# Side-chain swaps in a nanobody against a Ner DNA-binding domain

The target is a bacterial Ner winged helix-turn-helix DNA-binding domain-containing protein.

Target sequence: MDKCQVVDIPSDLEKKREWIKYMLKIQGLSLAALGRKHKTSRQVVSTALYKPSPRWEHEIATALGMKPSEIWPERYDEEYEISLRHKEAS

Starting nanobody, numbered sequentially along the chain: QVQLQESGGGLVQAGGSLRLSCAASGRTEGIYTMGWFRQAPGTEREFVAAIQLIVDITYYADSVKGRFTISIDKAKNTVYLQMNSLKPEDTAVYYCAALDRGSGRRIIIYWGQGTQVTVSS

In silico complex, binder last:
Amino acid sequence: MDKCQVVDIPSDLEKKREWIKYMLKIQGLSLAALGRKHKTSRQVVSTALYKPSPRWEHEIATALGMKPSEIWPERYDEEYEISLRHKEAS
Amino acid sequence: QVQLQESGGGLVQAGGSLRLSCAASGRTEGIYTMGWFRQAPGTEREFVAAIQLIVDITYYADSVKGRFTISIDKAKNTVYLQMNSLKPEDTAVYYCAALDRGSGRRIIIYWGQGTQVTVSS
């Protein structure tokens, strides 16, 4: 068994989605489990994997012990940790 | 830069208990999750339990809920797995794992060497 594995967050979108699912799984979680915790469906939580969804980005990132901007830097203003979707919509 | 040392494995009768320990040493400041996995011969490694260190959120595989308890002694950087009501199906090598925040967008996963747990019927 390898004593150390380095896991870079993929930039390819499909690979990043699979990376997120894997990182949840190795912590005993899943998108479904997060849905149950927040009394919503897996499909609602998974929206964040495909398009900007600030609430569910936050919930997934918190479950992974990370900031949303570390997972989806393209979606956030780093200085304020403000979702660019919120910025654009407002 | 992190070493994990498991201990506490052994042979136990069905219905018995064991407590596994995993001590982390080295540059442990970036560790944010620790947990346990197990692997029986001819099977894939499977998740057992994990604890997030800052918020003390715990997670368990369904097969061990109610029987196993994960806890941590932050002062010793040591995680414990209390295994009660053991079954022959729990027989496996148990591995400690730690997730470390590397720099930037990198996660580092550290694994221990494993400790054998054997549950006789």

All structures and binding effects described here come from computation, not from experiment.

## L99E

Swapping the nanobody's CDR3 leucine for glutamate, L99E, gives a poorer predicted binder than the start. The swap puts a negative charge in place of a hydrophobic side chain, but neither sequence settles reliably on the target, so contacts cannot explain the difference. The starting sequence remains the working design.

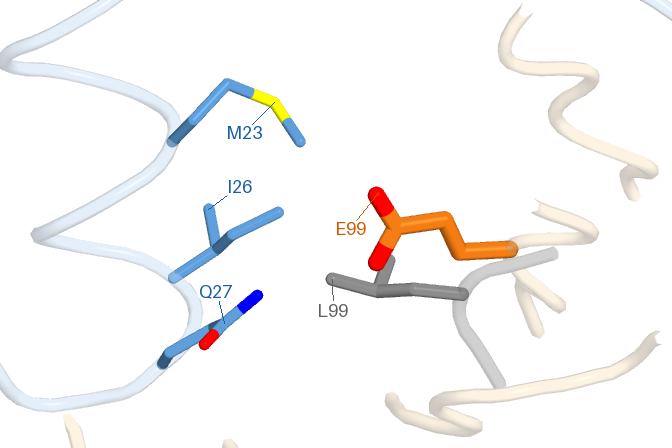
L99E near target M23, I26 and Q27, with the old side chain gray, the new one orange and target residues blue. The close-ups each come from a single predicted structure, whose polar contacts are dashed; only those that persist from model to model count as bonds in the text.

## Y32F and Q52N

Y32F in CDR1 and Q52N in CDR2 together rank far better, and this variant becomes the working design. The nanobody now has a well-defined placement. F32, lacking tyrosine's hydroxyl, rests against target L64 and G65. N52, a shorter amide than glutamine, hydrogen-bonds to target Q27 and the backbone of A63. A nonpolar ring and a compact polar group plausibly suit these spots, though their contributions cannot be separated.

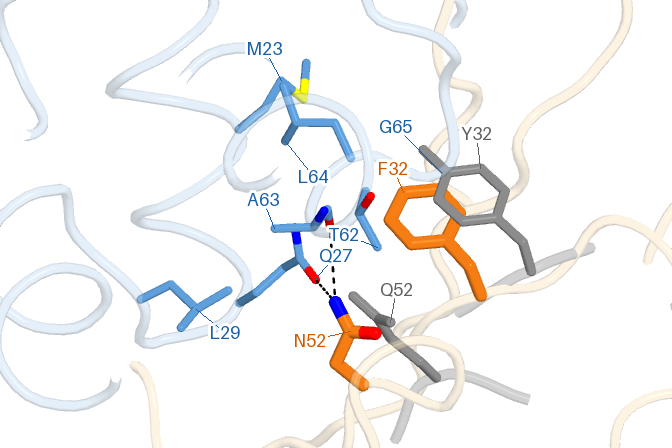
Y32F and Q52N with target M23, Q27, L29 and T62 through G65.

## I109L

The CDR3 swap I109L ranks far worse and is dropped. In the working design, I109 forms a backbone-to-backbone hydrogen bond with target Q5 while its side chain lies against target V7 and I26. With leucine, the placement becomes uncertain. The two residues are equal in size, so shape is the likely issue: isoleucine branches next to the backbone, which favors a strand conformation and may fit this hydrophobic patch more closely.

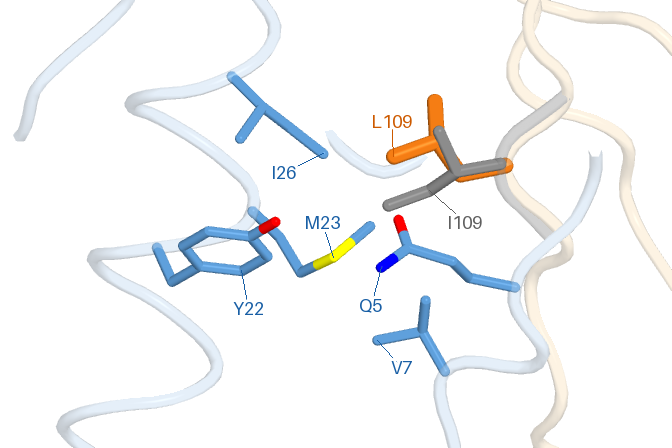
I109L with target Q5, V7, Y22, M23 and I26.

## R106F

R106F, also in CDR3, is predicted to be deleterious and is not kept. R106 lies across target V6 and D8 and forms a salt bridge with D8. Phenylalanine touches the same residues but offers the carboxylate no polar partner, which probably accounts for the decline.

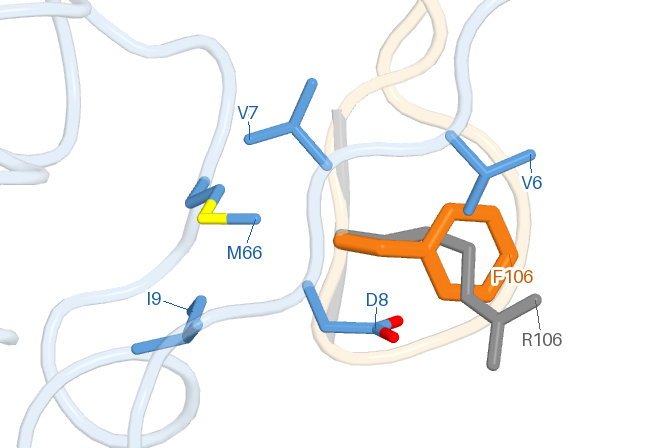
R106F with target V6 through I9 and M66.

## G104I

With G104I in CDR3, the nanobody is predicted to bind more weakly, so glycine stays. Either residue only grazes target E70. The losses appear in CDR2, where A50 leaves target Q27 and N52 gives up its hydrogen bonds to Q27 and the A63 backbone. Glycine may allow a loop shape that isoleucine resists, with effects that spread across the interface.

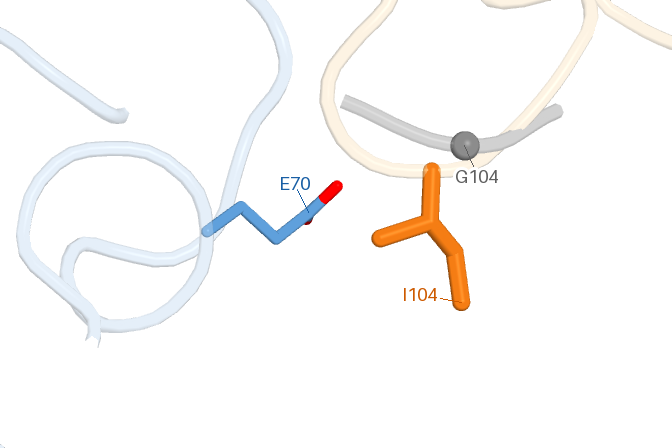
G104I beside target E70.

## T33Y

The CDR1 variant T33Y is a far poorer predicted binder, and the working design is unchanged. T33 sits against target Q27 and hydrogen-bonds to it, whereas the tyrosine variant has no dependable placement. Both side chains carry a hydroxyl, but tyrosine holds it much farther out, on a ring that may not fit here.

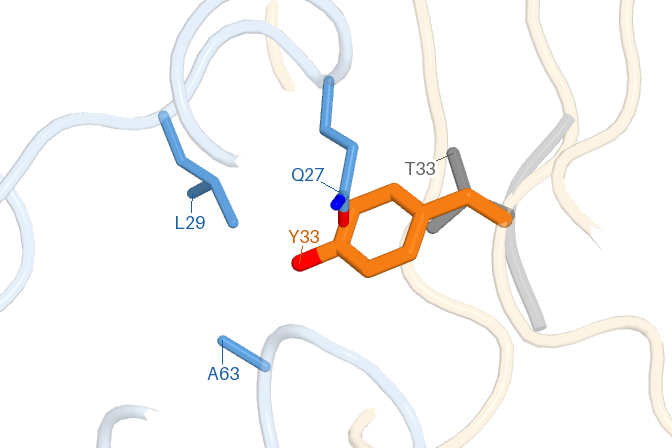
T33Y with target Q27, L29 and A63.

## R105A and R106Q

Replacing adjacent CDR3 arginines through R105A and R106Q ranks far worse, and both are retained as arginine. R105 pairs its backbone with target I9, lies against I9 and P73, and hydrogen-bonds to the E70 backbone, although it also comes near the like charge of target K16. R106 supplies the salt bridge to target D8. Without them, the nanobody's position is poorly defined. Losing the reach of R105 may matter, but this variant cannot apportion the effect.

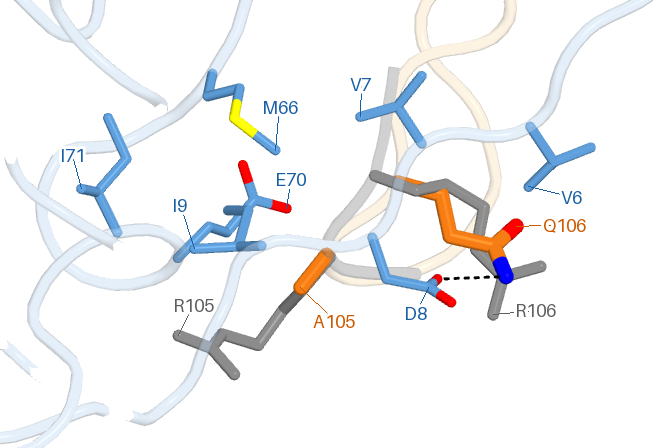
R105A and R106Q with target V6 through I9, M66, E70 and I71.

## I54N

I54N in CDR2 is predicted to be beneficial and joins the working design. Isoleucine only brushes target T62 and G65. Asparagine settles against T62 and hydrogen-bonds to its backbone, and the nanobody's neighboring V55 gains contact with T62 too. This is the end of a target helix, where backbone carbonyls often lack partners, so a small hydrogen-bond donor is likely more useful than a loosely placed hydrophobe.

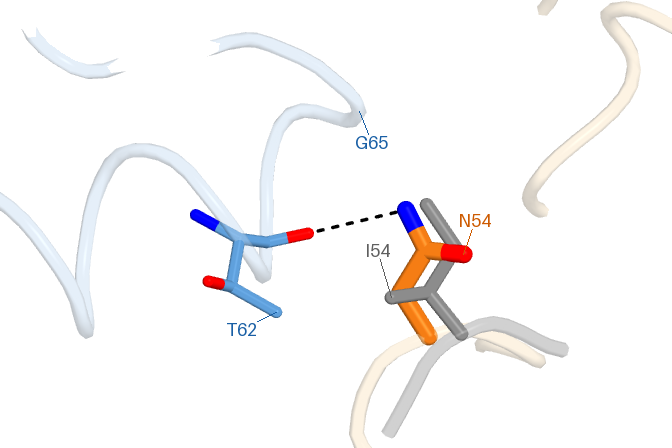
I54N with target T62 and G65.

## I109T

The CDR3 swap I109T ranks far worse and is set aside. Threonine preserves the backbone bond to target Q5 but loses isoleucine's contacts with target V7 and I26, and framework W111 loses its hydrogen bond to Q5. Leucine offers the bulk without the branching next to the backbone, and threonine the branching without the nonpolar bulk. The position appears to need both.

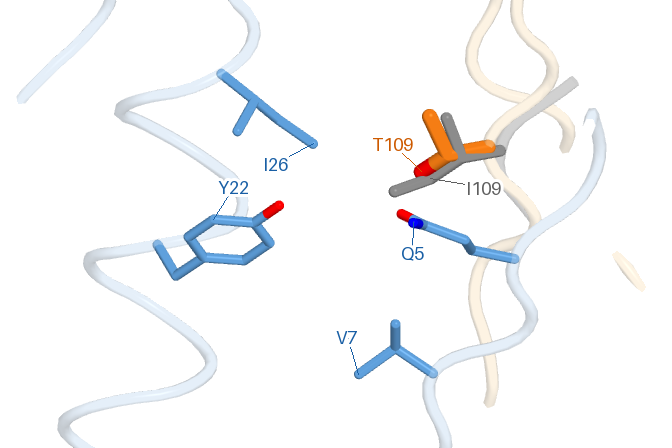
I109T with target Q5, V7, Y22 and I26.

## I108F

I108F in CDR3 yields a poorer predicted binder, so isoleucine remains. Both side chains touch target V6, and the nanobody's R101 even gains contact with target M66. The contacts do not explain this result.

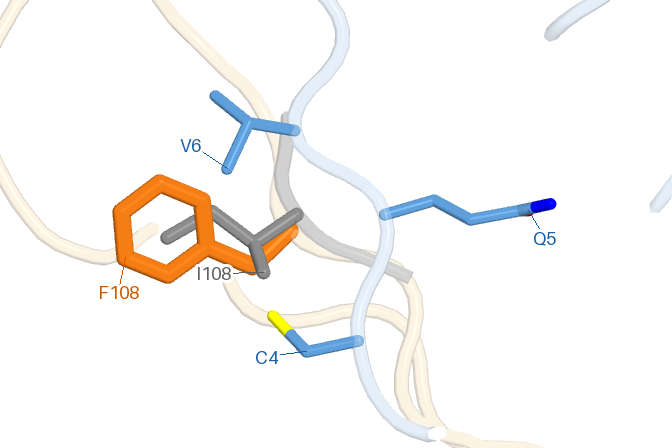
I108F with target C4, Q5 and V6.

## I107F

A variant carrying I107F in CDR3 is predicted to bind far more weakly and is discarded. I107 pairs its backbone with target V7 and tucks its side chain among target W19, M23 and L64. Phenylalanine leaves the complex without a clear arrangement. It is hydrophobic too, but its rigid ring is probably too large or too flat for this pocket.

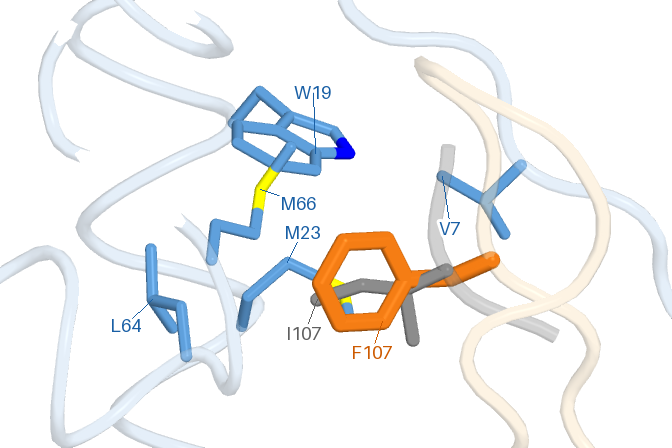
I107F with target V7, W19, M23, L64 and M66.

## R106N

R106N in CDR3 is predicted to be neutral, and the working design keeps arginine. Asparagine still touches target V6 and D8, and a hydrogen bond to D8 replaces the salt bridge. The nanobody's R101 also gains contact with target M66. Set beside R106F, this suggests that D8 needs a polar partner, though not necessarily a charged one.

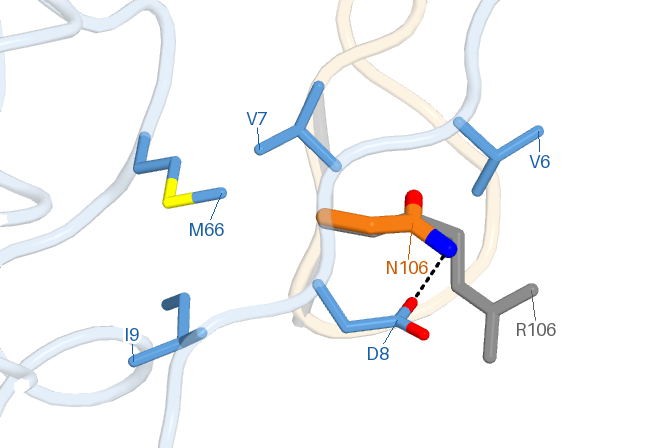
R106N with target V6 through I9 and M66.

## Y59S

The CDR2 variant Y59S ranks better and takes over as the working design. Tyrosine leans on target L29 and A33, while serine sits against target G28 and hydrogen-bonds to its backbone. Elsewhere, the nanobody's I108 loses contact with target V6. Glycine leaves the backbone of this target loop accessible, and a short hydroxyl side chain may exploit that better than a large ring can.

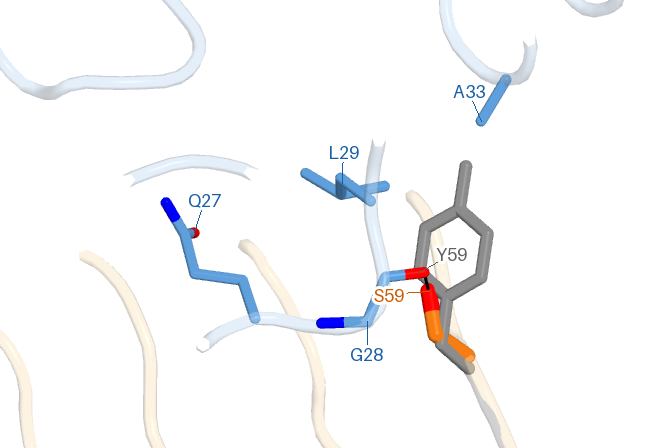
Y59S with target Q27, G28, L29 and A33.

## F32G and N54W

Combining F32G in CDR1 with N54W in CDR2 is predicted to be deleterious, and neither swap is carried forward. F32 covers target A63, L64 and G65, whereas glycine makes no lasting contact. W54 reaches L64 and G65 but gives up asparagine's hold on target T62. The nanobody's R105 gains a hydrogen bond to the backbone of target I71. Supplying the ring from another loop apparently fails to make up for the losses, though either swap could be responsible.

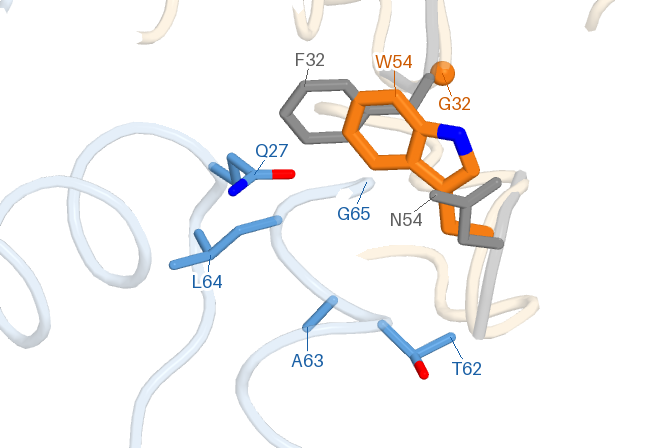
F32G and N54W with target Q27 and T62 through G65.

## F32Y and N52I

F32Y in CDR1, paired with N52I in CDR2, ranks far worse, leaving the working design as it is. Y32 stays against target L64 and G65 and adds a hydrogen bond to the L64 backbone, but no longer touches A63. I52 keeps asparagine's contact with target L29 but cannot reproduce its hydrogen bonds to Q27 and the A63 backbone.

Elsewhere, the nanobody's S59 shifts its hydrogen bond from the target's G28 backbone to that of Q27, V55 leaves target A63, and I109 leaves target M23. The loss of the amide at position 52 is a plausible cause, but it is not tested apart from the tyrosine.

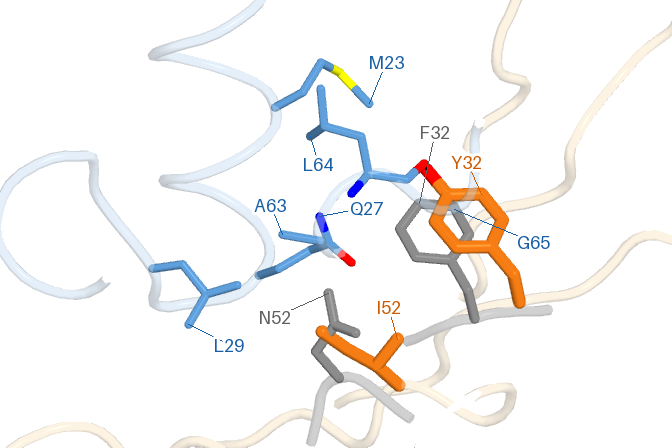
F32Y and N52I with target M23, Q27, L29, A63, L64 and G65.

## V55I

V55I in CDR2 ranks about the same, and valine is kept. V55 touches target T62 and A63, and its backbone hydrogen-bonds to target K37. Isoleucine keeps the T62 and A63 contacts and rests against K37 without that bond, while the nanobody's N52 loses contact with target L29. The gains and losses seem to cancel.

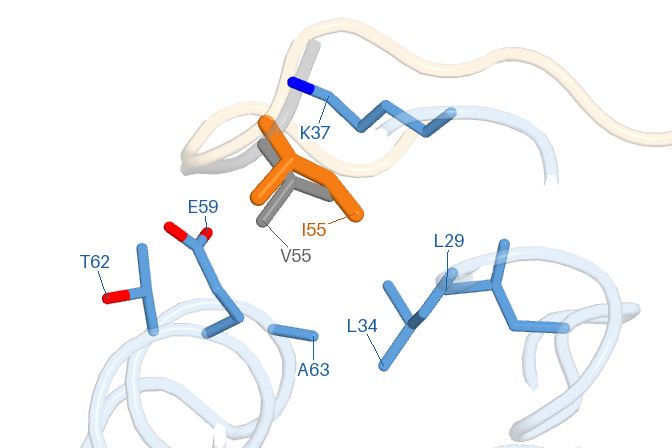
V55I with target L29, L34, K37, E59, T62 and A63.

## The resulting design

The best design overall carries Y32F, Q52N, I54N and Y59S. It ranks far better than the start, and its interface is predicted with confidence.

Final sequence: QVQLQESGGGLVQAGGSLRLSCAASGRTEGIFTMGWFRQAPGTEREFVAAINLNVDITSYADSVKGRFTISIDKAKNTVYLQMNSLKPEDTAVYYCAALDRGSGRRIIIYWGQGTQVTVSS

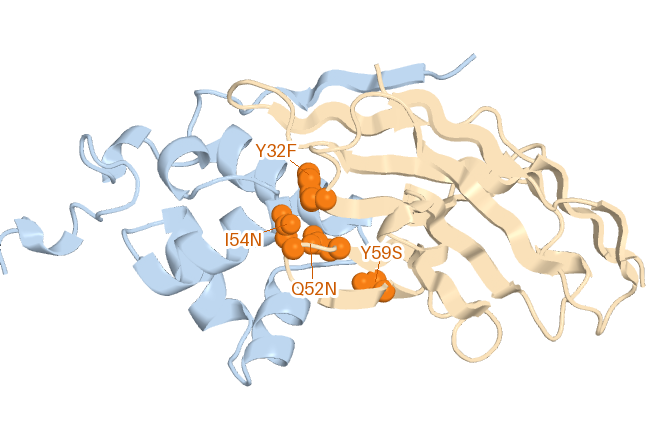
The whole final complex, with the target pale blue, the nanobody pale orange and side chains that differ from the start as orange spheres.

## What this target wants from a binder

The predictions favor a binder that runs alongside the target's N-terminal strand. The backbones of nanobody R105, I107, I109 and W111 pair with target I9, V7, Q5 and K3, respectively. Isoleucine is favored at 107, facing target W19, M23 and L64, and at 109, facing target V7, M23 and I26. Position 106 does best with a polar partner for target D8, either arginine or asparagine. G104 and the long side chain of R105 are worth keeping, although R105 is never changed alone.

Around target Q27, G28 and the helix end at T62 and A63, the predictions favor small polar side chains: T33, N52, N54 and S59, several of which bond to the target's backbone. Nonpolar residues surround them, with F32 over target A63 through G65, L99 against I26 and Q27, and valine or isoleucine at 55. The preferences at 32 and 52 rest on paired swaps only.

The changes to avoid are aromatic rings at 33, 106, 107 and 108, leucine or threonine at 109, isoleucine at 104, and removing both arginines at 105 and 106. Glutamate at 99 is also disfavored, though that comparison lacks a reliable structure. Across this interface, close fit and well-placed hydrogen bonds appear to do more for predicted binding than added bulk.